A surface built largely from helices, with small nonpolar side chains set among carboxylates, asks a binder to cover hydrophobic patches while accommodating the charges beside them. The DUF1858 domain-containing protein poses this problem to a 120-residue nanobody. All structures and binding effects here are model predictions, and experiments might show otherwise.

Target sequence: MKVTKDMGILDAVNAYPDSVNVFQAYGMHCFGCMAARFESIEAGAIAHGIDVDALIRSINDALDAVDLTKN

Starting nanobody: QWQLVESGGGLVQAGGSLRLSCTASGFISDDTKSAWYRQTAGNEREWVAFINGAGVAVYAKSVKGRFTISRDNAKNTVYLQMNSLKPEDTAVYYCATGPSSSSRRSDFHWGQGTPVTVSS

Here is the predicted structure of the unmutated complex.
């Protein structure tokens, strides 16, 4: 599992840029604002009314789908 | 056993639309996840879109807002609706499907591909 709920949102996006697509699909668009700078994925999901476990699963599934193109 | 067949590709003018289908001989369900990829000659296969078992869709930046992935479990089919097509979308498009519970490459099944050509 590449991304965990305790990870900072910006740390996850910086380490795994393709994760941005998943955050946006769940309605989490504000990655440059001061609130997102230190916010964990769990905290951000709760603030948006998003199921944390579903978000984490979707992020890791999307990252794995991208990795299918790599040998 | 499992076979995926892509269809719906062809020649289309820039700005046009195509709908690709990926039909599985096995079951497509809430317990499977699917993705579309594309490839031009001499290049690596590029991820295009992904849909998970819960129906959450994710897109590559280059296609977001133009392409829509969807799933019809009753028809064992995954679709890619491609709108506002550009010449750079020209590629062979592949679908892949695997179980929601696995990220192992060996658990995913691939189709043979459907060619799409977008003329300017």
């Amino acid at each position: 599992m590449k991304v965990t709920k305790d990870m900072g949102i910006l740390d996850a996006v910086n380490a795994y840029p393709d994760s941005v697509n998943v955050f946006q699909a769940y309605g989490m668009h504000c990655f440059g604002c001061m609130a997102a700078r230190f916010e964990s994925i769990e905290a951000g999901a709760i603030a948006h009314g998003i199921d944390v476990d579903a978000l984490i699963r979707s992020i890791n599934d999307a990252l794995d789908a991208v990795d299918l193109t790599k040998n | 056993q499992w076979q995926l067949v892509e269809s719906g590709g062809g020649l289309v003018q820039a700005g046009g639309s195509l709908r690709l289908s990926c039909t599985a001989s096995g079951f497509i369900s809430d317990d499977t996840k699917s993705a579309w990829y594309r490839q031009t000659a001499g290049n690596e296969r590029e991820w295009v879109a992904f849909i998970n078992g819960a129906g959450v869709a994710v897109y590559a930046k280059s296609v977001k807002g133009r392409f829509t992935i969807s799933r019809d479990n009753a028809k064992n089919t995954v679709y890619l609706q491609m709108n506002s097509l550009k010449p750079e979308d020209t590629a062979v498009y592949y679908c892949a499907t695997g179980p929601s519970s696995s990220s192992r490459r060996s658990d995913f099944h691939w189709g043979q591909g459907t060619p799409v050509t977008v003329s300017s």

Numbering runs sequentially along each chain, not by an antibody scheme. Residues belong to the nanobody unless marked as the target's. Each mutant is compared with the parent sequence, the best design up to that point.

## Val58Leu

Val58, in CDR2, rests against target Asn21 and Val22. Val58Leu is likely detrimental to binding relative to the parent sequence, which is retained. The mutant has no reliably predicted pose, so crowding by the longer side chain is only a conjecture.

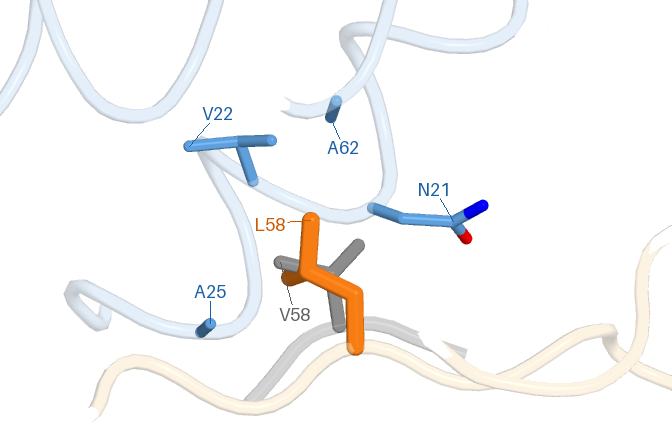
Val58Leu, with the old side chain gray, the new one orange, and target Asn21, Val22, Ala25 and Ala62 blue. In every panel, a dashed line is a polar contact in that particular model; the text follows the consensus of the predictions, so the two can differ.

## Tyr59Met and Ser101Gly

The backbone of Tyr59, in CDR2, hydrogen-bonds to target Asn21, while Ser101, in CDR3, has no steady partner. With Tyr59Met and Ser101Gly together, the predicted grip tightens greatly, and this mutant becomes the parent sequence.

Met59 only grazes target Asn21, but the Gly101 backbone gains a hydrogen bond to target Asp61. Some contacts elsewhere lapse, including the hydrogen bond from Ser103 to target Asp64. Glycine may let the loop turn toward the helix, although neither substitution can be credited alone.

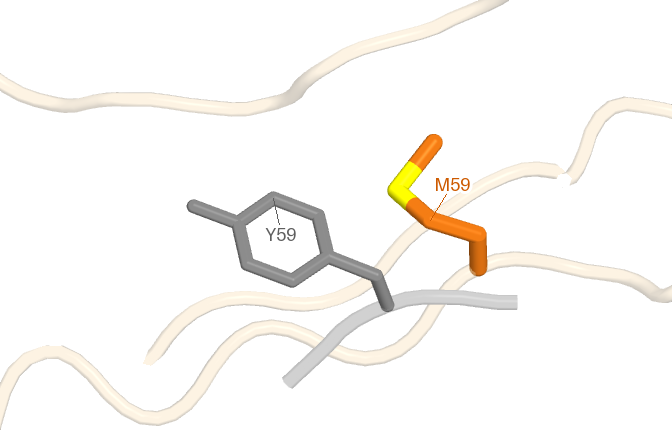
Tyr59Met, with no target residue near enough to be drawn.

## Val56Phe

Val56, in CDR2, lies against target Val22 and Tyr26. The model suggests that Val56Phe leaves affinity far lower than before, and it is set aside. The ring keeps both contacts and adds target Ala25 and Ser58. Touching more residues need not mean a better fit, and this patch may accommodate a rigid ring poorly.

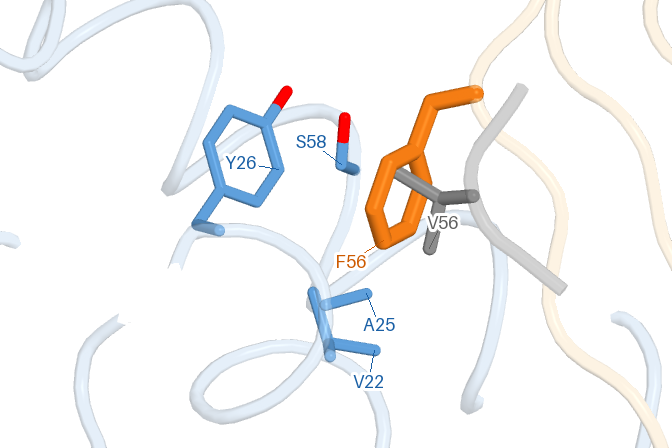
Val56Phe beside target Val22, Ala25, Tyr26 and Ser58.

## Phe50Leu

Phe50, in CDR2, covers target Asp61, Ala62 and Ala65 on one helix. Phe50Leu is predicted to impair binding, so phenylalanine stays. Leucine meets the same residues, and Trp47 and Asn52 gain contacts, but Arg105 loses its hydrogen bond to the backbone of target Leu68. The altered shape may reseat the interface at some cost.

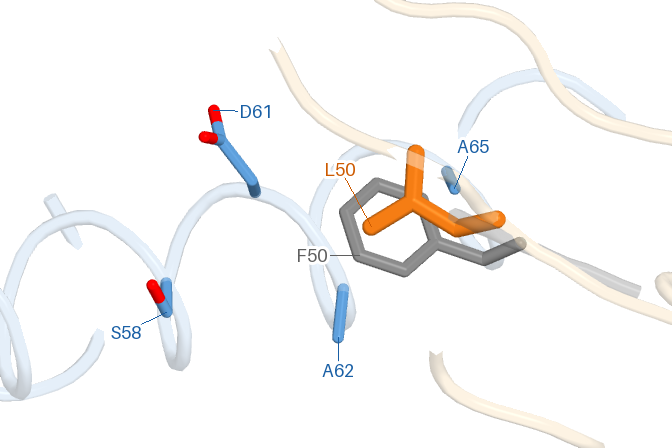
Phe50Leu beside target Ser58, Asp61, Ala62 and Ala65.

## Phe50Glu

Phe50Glu replaces the same ring, over target Asp61, Ala62 and Ala65, with an acidic side chain. The modelled grip loosens sharply, and the parent sequence stands. No dependable pose emerges. A partly buried carboxylate would plausibly pay for shedding water and also repel target Asp61.

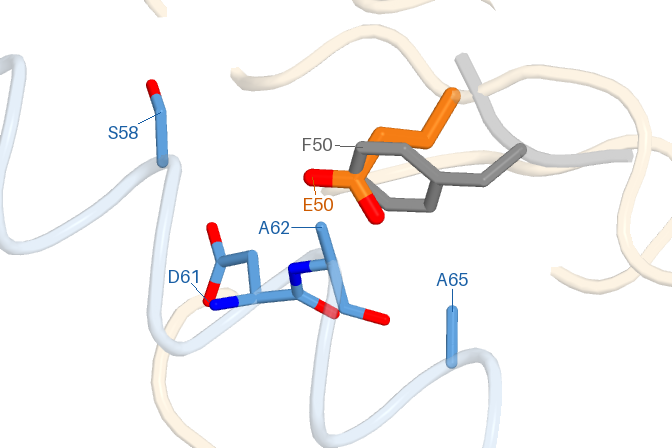
Phe50Glu facing target Ser58, Asp61, Ala62 and Ala65.

## Phe50Arg and Ser103Val

Phe50Arg changes the ring on the target helix, and Ser103Val changes a CDR3 residue that touches target Asp64. Computed affinity ends up far lower, and neither is kept. The binding geometry is uncertain, so contacts cannot explain the loss or divide it between the substitutions.

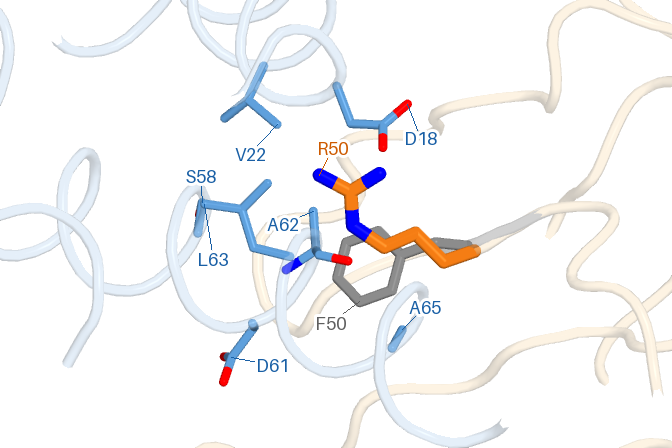
Phe50Arg laid onto the earlier design's pose, near target residues including Val22, Asp61, Ala62 and Ala65.

## Phe50Met and Ser100Lys

Phe50Met again alters the cover over target Asp61, Ala62 and Ala65, while Ser100Lys replaces a CDR3 residue that brushes target Arg57 and Asp61. The pair is likely harmful to binding and is dropped.

Methionine preserves the ring's contacts, but Lys100 brings positive charge close to target Arg57, and Gly101 loses its hydrogen bond. Repulsion may displace the loop, though methionine could also contribute.

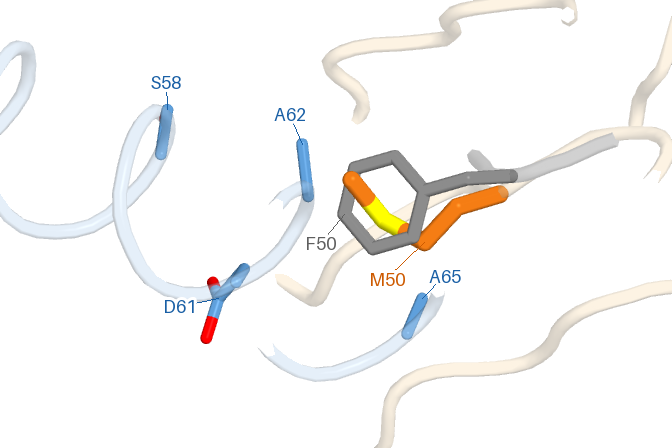
Phe50Met with target Ser58, Asp61, Ala62 and Ala65.

## Phe50Tyr

Phe50Tyr adds a hydroxyl to the ring lying on target Asp61, Ala62 and Ala65. The predicted grip becomes much looser, and the parent sequence is unchanged. Tyrosine touches the same residues, while framework Arg45 leaves target Thr69. These contacts hardly explain so large a penalty; perhaps the hydroxyl lacks room.

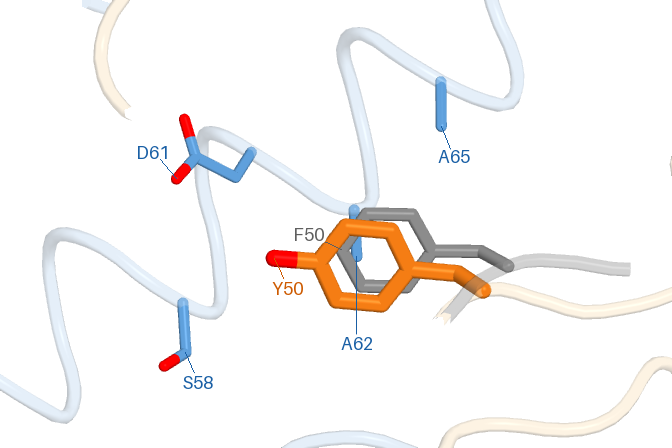
Phe50Tyr against target Ser58, Asp61, Ala62 and Ala65.

## Phe50Leu and Arg105Phe

Here Phe50Leu, on the target helix, accompanies Arg105Phe in CDR3. Arg105 both leans on target Leu68 and hydrogen-bonds to its backbone. The model puts affinity far below that of the parent sequence, which is kept.

Phe105 touches target Leu68 and Asn71 without the hydrogen bond, and Leu50 no longer reaches target Ala65. Because Phe50Leu alone costs less, replacing arginine probably adds to the damage.

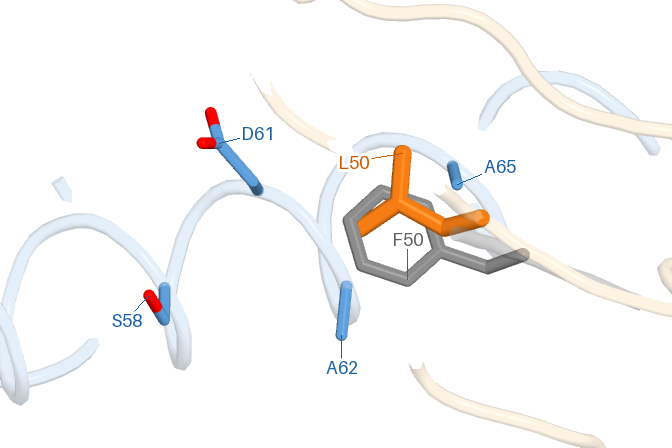
Phe50Leu in the double mutant, with target Ser58, Asp61, Ala62 and Ala65.

## Ser102Asn

Ser102, in CDR3, makes only glancing contact with target Asp61 and Asp64. Ser102Asn is likely neutral for binding and is not adopted. Asparagine remains peripheral, skimming target Met1 and Asp64. Lys33 of CDR1 gains a salt bridge to target Asp64 while Arg45 loses target Thr69, changes that may offset each other.

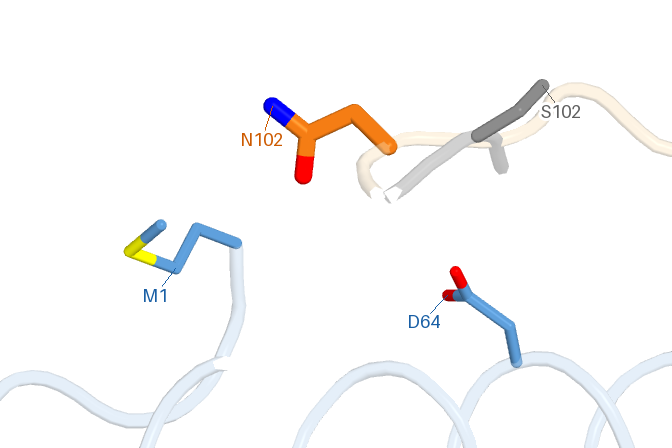
Ser102Asn near target Met1 and Asp64.

## Gly101Tyr

Gly101 hydrogen-bonds through its backbone to target Asp61. The computed grip of the Gly101Tyr mutant loosens greatly, so glycine remains. Tyrosine finds no steady partner, although Met59 and Ser103 form hydrogen bonds to the target. Serine also lacks the bond to target Asp61, suggesting that it needs a loop shape most accessible to glycine.

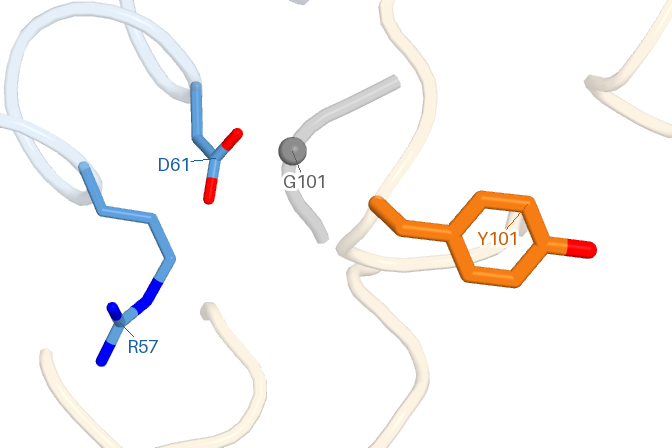
Gly101Tyr near target Arg57 and Asp61.

## Val58Tyr and Arg105Asn

Val58 touches target Asn21, and Arg105 holds target Leu68. The model suggests that Val58Tyr with Arg105Asn leaves affinity much lower, and both are discarded. No trustworthy pose is available. Excess bulk at 58 and lost reach at 105 would fit the earlier mutants, but their effects cannot be separated.

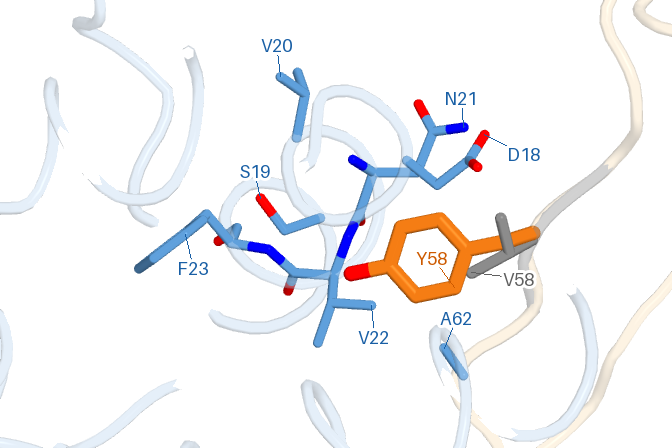
Val58Tyr laid onto the earlier design's pose, among target residues including Asp18, Asn21, Val22 and Ala62.

## Phe50Asn

Phe50Asn exchanges the ring over target Asp61, Ala62 and Ala65 for a small amide. It is predicted to be roughly neutral for binding, and the parent sequence keeps phenylalanine.

Asparagine retains both target alanines. Framework Tyr37 and Trp47 close onto target Ala65, and Lys33 pairs with target Asp64, possibly compensating for contacts lost by Arg45 and Gly101. Neither aromaticity nor hydrophobicity alone accounts for this position's preferences.

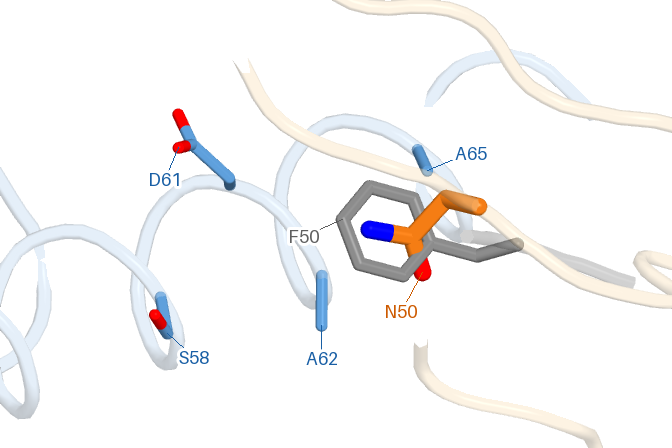
Phe50Asn beside target Ser58, Asp61, Ala62 and Ala65.

## Phe108Trp

Phe108, in CDR3, sits against target Leu68. With Phe108Trp the predicted grip tightens, and the substitution enters the parent sequence. The indole spans target Ala65 and Leu68, and framework Trp110 gains contact with target Thr69. The broader ring probably covers the nonpolar end of the helix more completely.

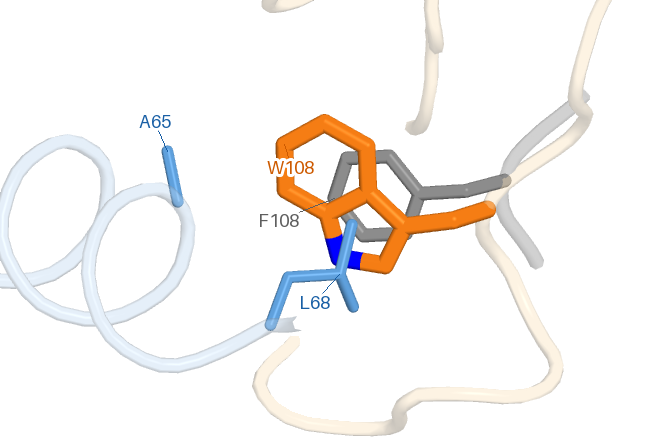
Phe108Trp against target Ala65 and Leu68.

## Val56Ile

Val56Ile adds a carbon to the side chain resting on target Val22 and Tyr26. Modelled affinity stays about where it was, and valine is retained. Isoleucine keeps these contacts and reaches target Ala25. Its similar beta-branched, aliphatic shape probably explains why it is tolerated where phenylalanine is not.

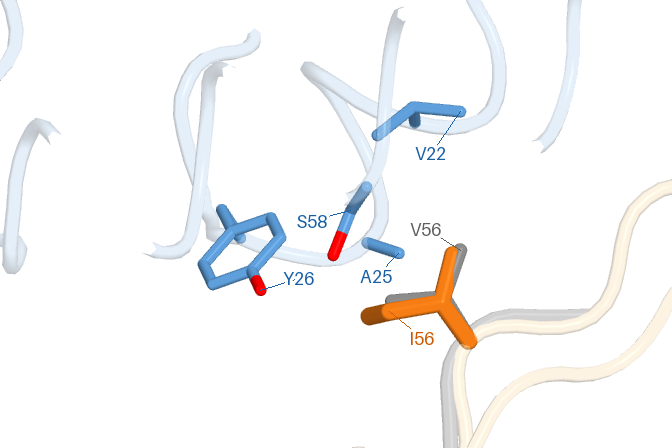
Val56Ile with target Val22, Ala25, Tyr26 and Ser58.

## Ser103Arg

In the current parent sequence, Ser103 scarcely reaches target Asp64. Ser103Arg is likely beneficial for binding and is carried forward. Arginine lies along target Met1 and Asp64, forming a salt bridge with the latter. These gains appear to outweigh the nearby positive charge of target Lys2 and the loss of a hydrogen bond from Ser100 to target Asp61.

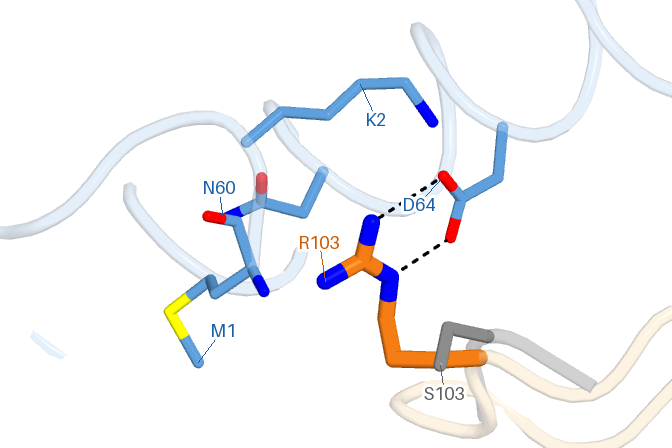
Ser103Arg among target Met1, Lys2, Asn60 and Asp64.

## Val56Gln

Val56 now contacts target Val22, Ala25 and Tyr26. The grip of the Val56Gln mutant is expected to loosen, so valine stays. Glutamine gives up target Val22, and Trp47 loses target Ala65. A flexible polar side chain seems a poorer match for this largely nonpolar patch.

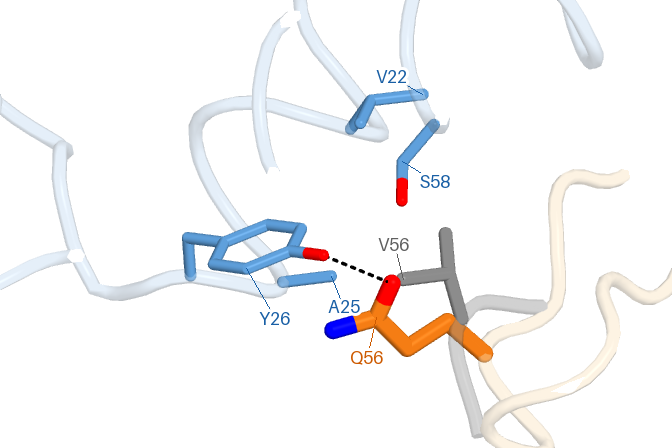
Val56Gln facing target Val22, Ala25, Tyr26 and Ser58.

## Arg105Met

Arg105 now rests on target Leu68 and hydrogen-bonds to the backbone of target Asp67, Leu68 and Lys70. The model suggests that Arg105Met leaves affinity far lower, and arginine is kept.

Methionine still touches target Leu68 but makes none of these bonds, and Arg103 and Trp110 each lose some packing. The guanidinium group probably satisfies carbonyls exposed where the helix ends, which a thioether cannot do.

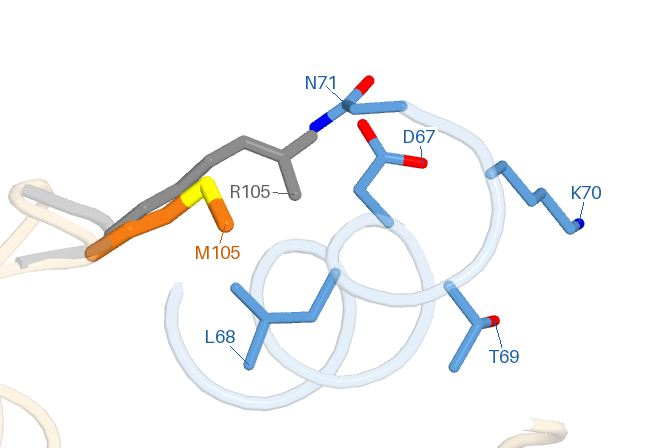
Arg105Met beside target Asp67, Leu68, Thr69, Lys70 and Asn71.

## The design and the site

The best design of the series carries Tyr59Met, Ser101Gly, Ser103Arg and Phe108Trp. It is predicted to bind far better than the starting nanobody, through a confidently modelled interface.

Final sequence: QWQLVESGGGLVQAGGSLRLSCTASGFISDDTKSAWYRQTAGNEREWVAFINGAGVAVMAKSVKGRFTISRDNAKNTVYLQMNSLKPEDTAVYYCATGPSGSRRRSDWHWGQGTPVTVSS

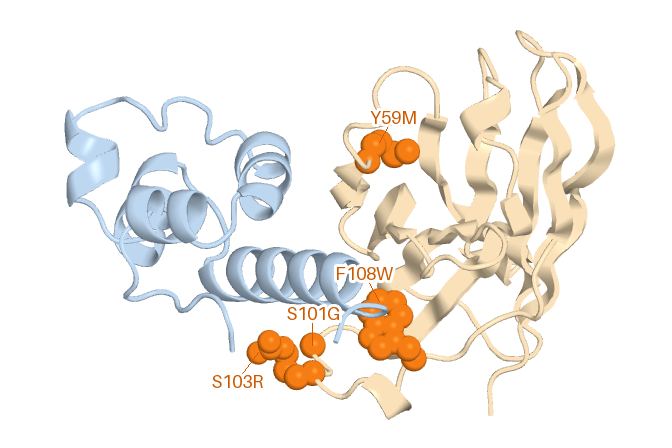
The whole final complex, with the target pale blue, the nanobody pale orange, and side chains that differ from the start as orange spheres.

The predictions favor a binder that covers target Ala65, Val66, Leu68 and Thr69 with aromatic side chains: Tyr37, Trp47, Trp110 and, at 108, tryptophan over phenylalanine. They also favor polar partners around this patch. Lys33 and the Gly101 backbone meet target Asp61, Arg103 pairs with target Asp64, and Arg105 holds the backbone at the helix end. On the neighboring helix, compact branched side chains fare best, with valine or isoleucine at 56 and valine at 58. Position 50 accepts phenylalanine or asparagine, but follows no simple rule of size or polarity.

The same predictions argue against glutamate, tyrosine or leucine at 50, phenylalanine or glutamine at 56, added bulk at 58 or 101, and a side chain at 105 that keeps the nonpolar contact but surrenders arginine's hydrogen bonds.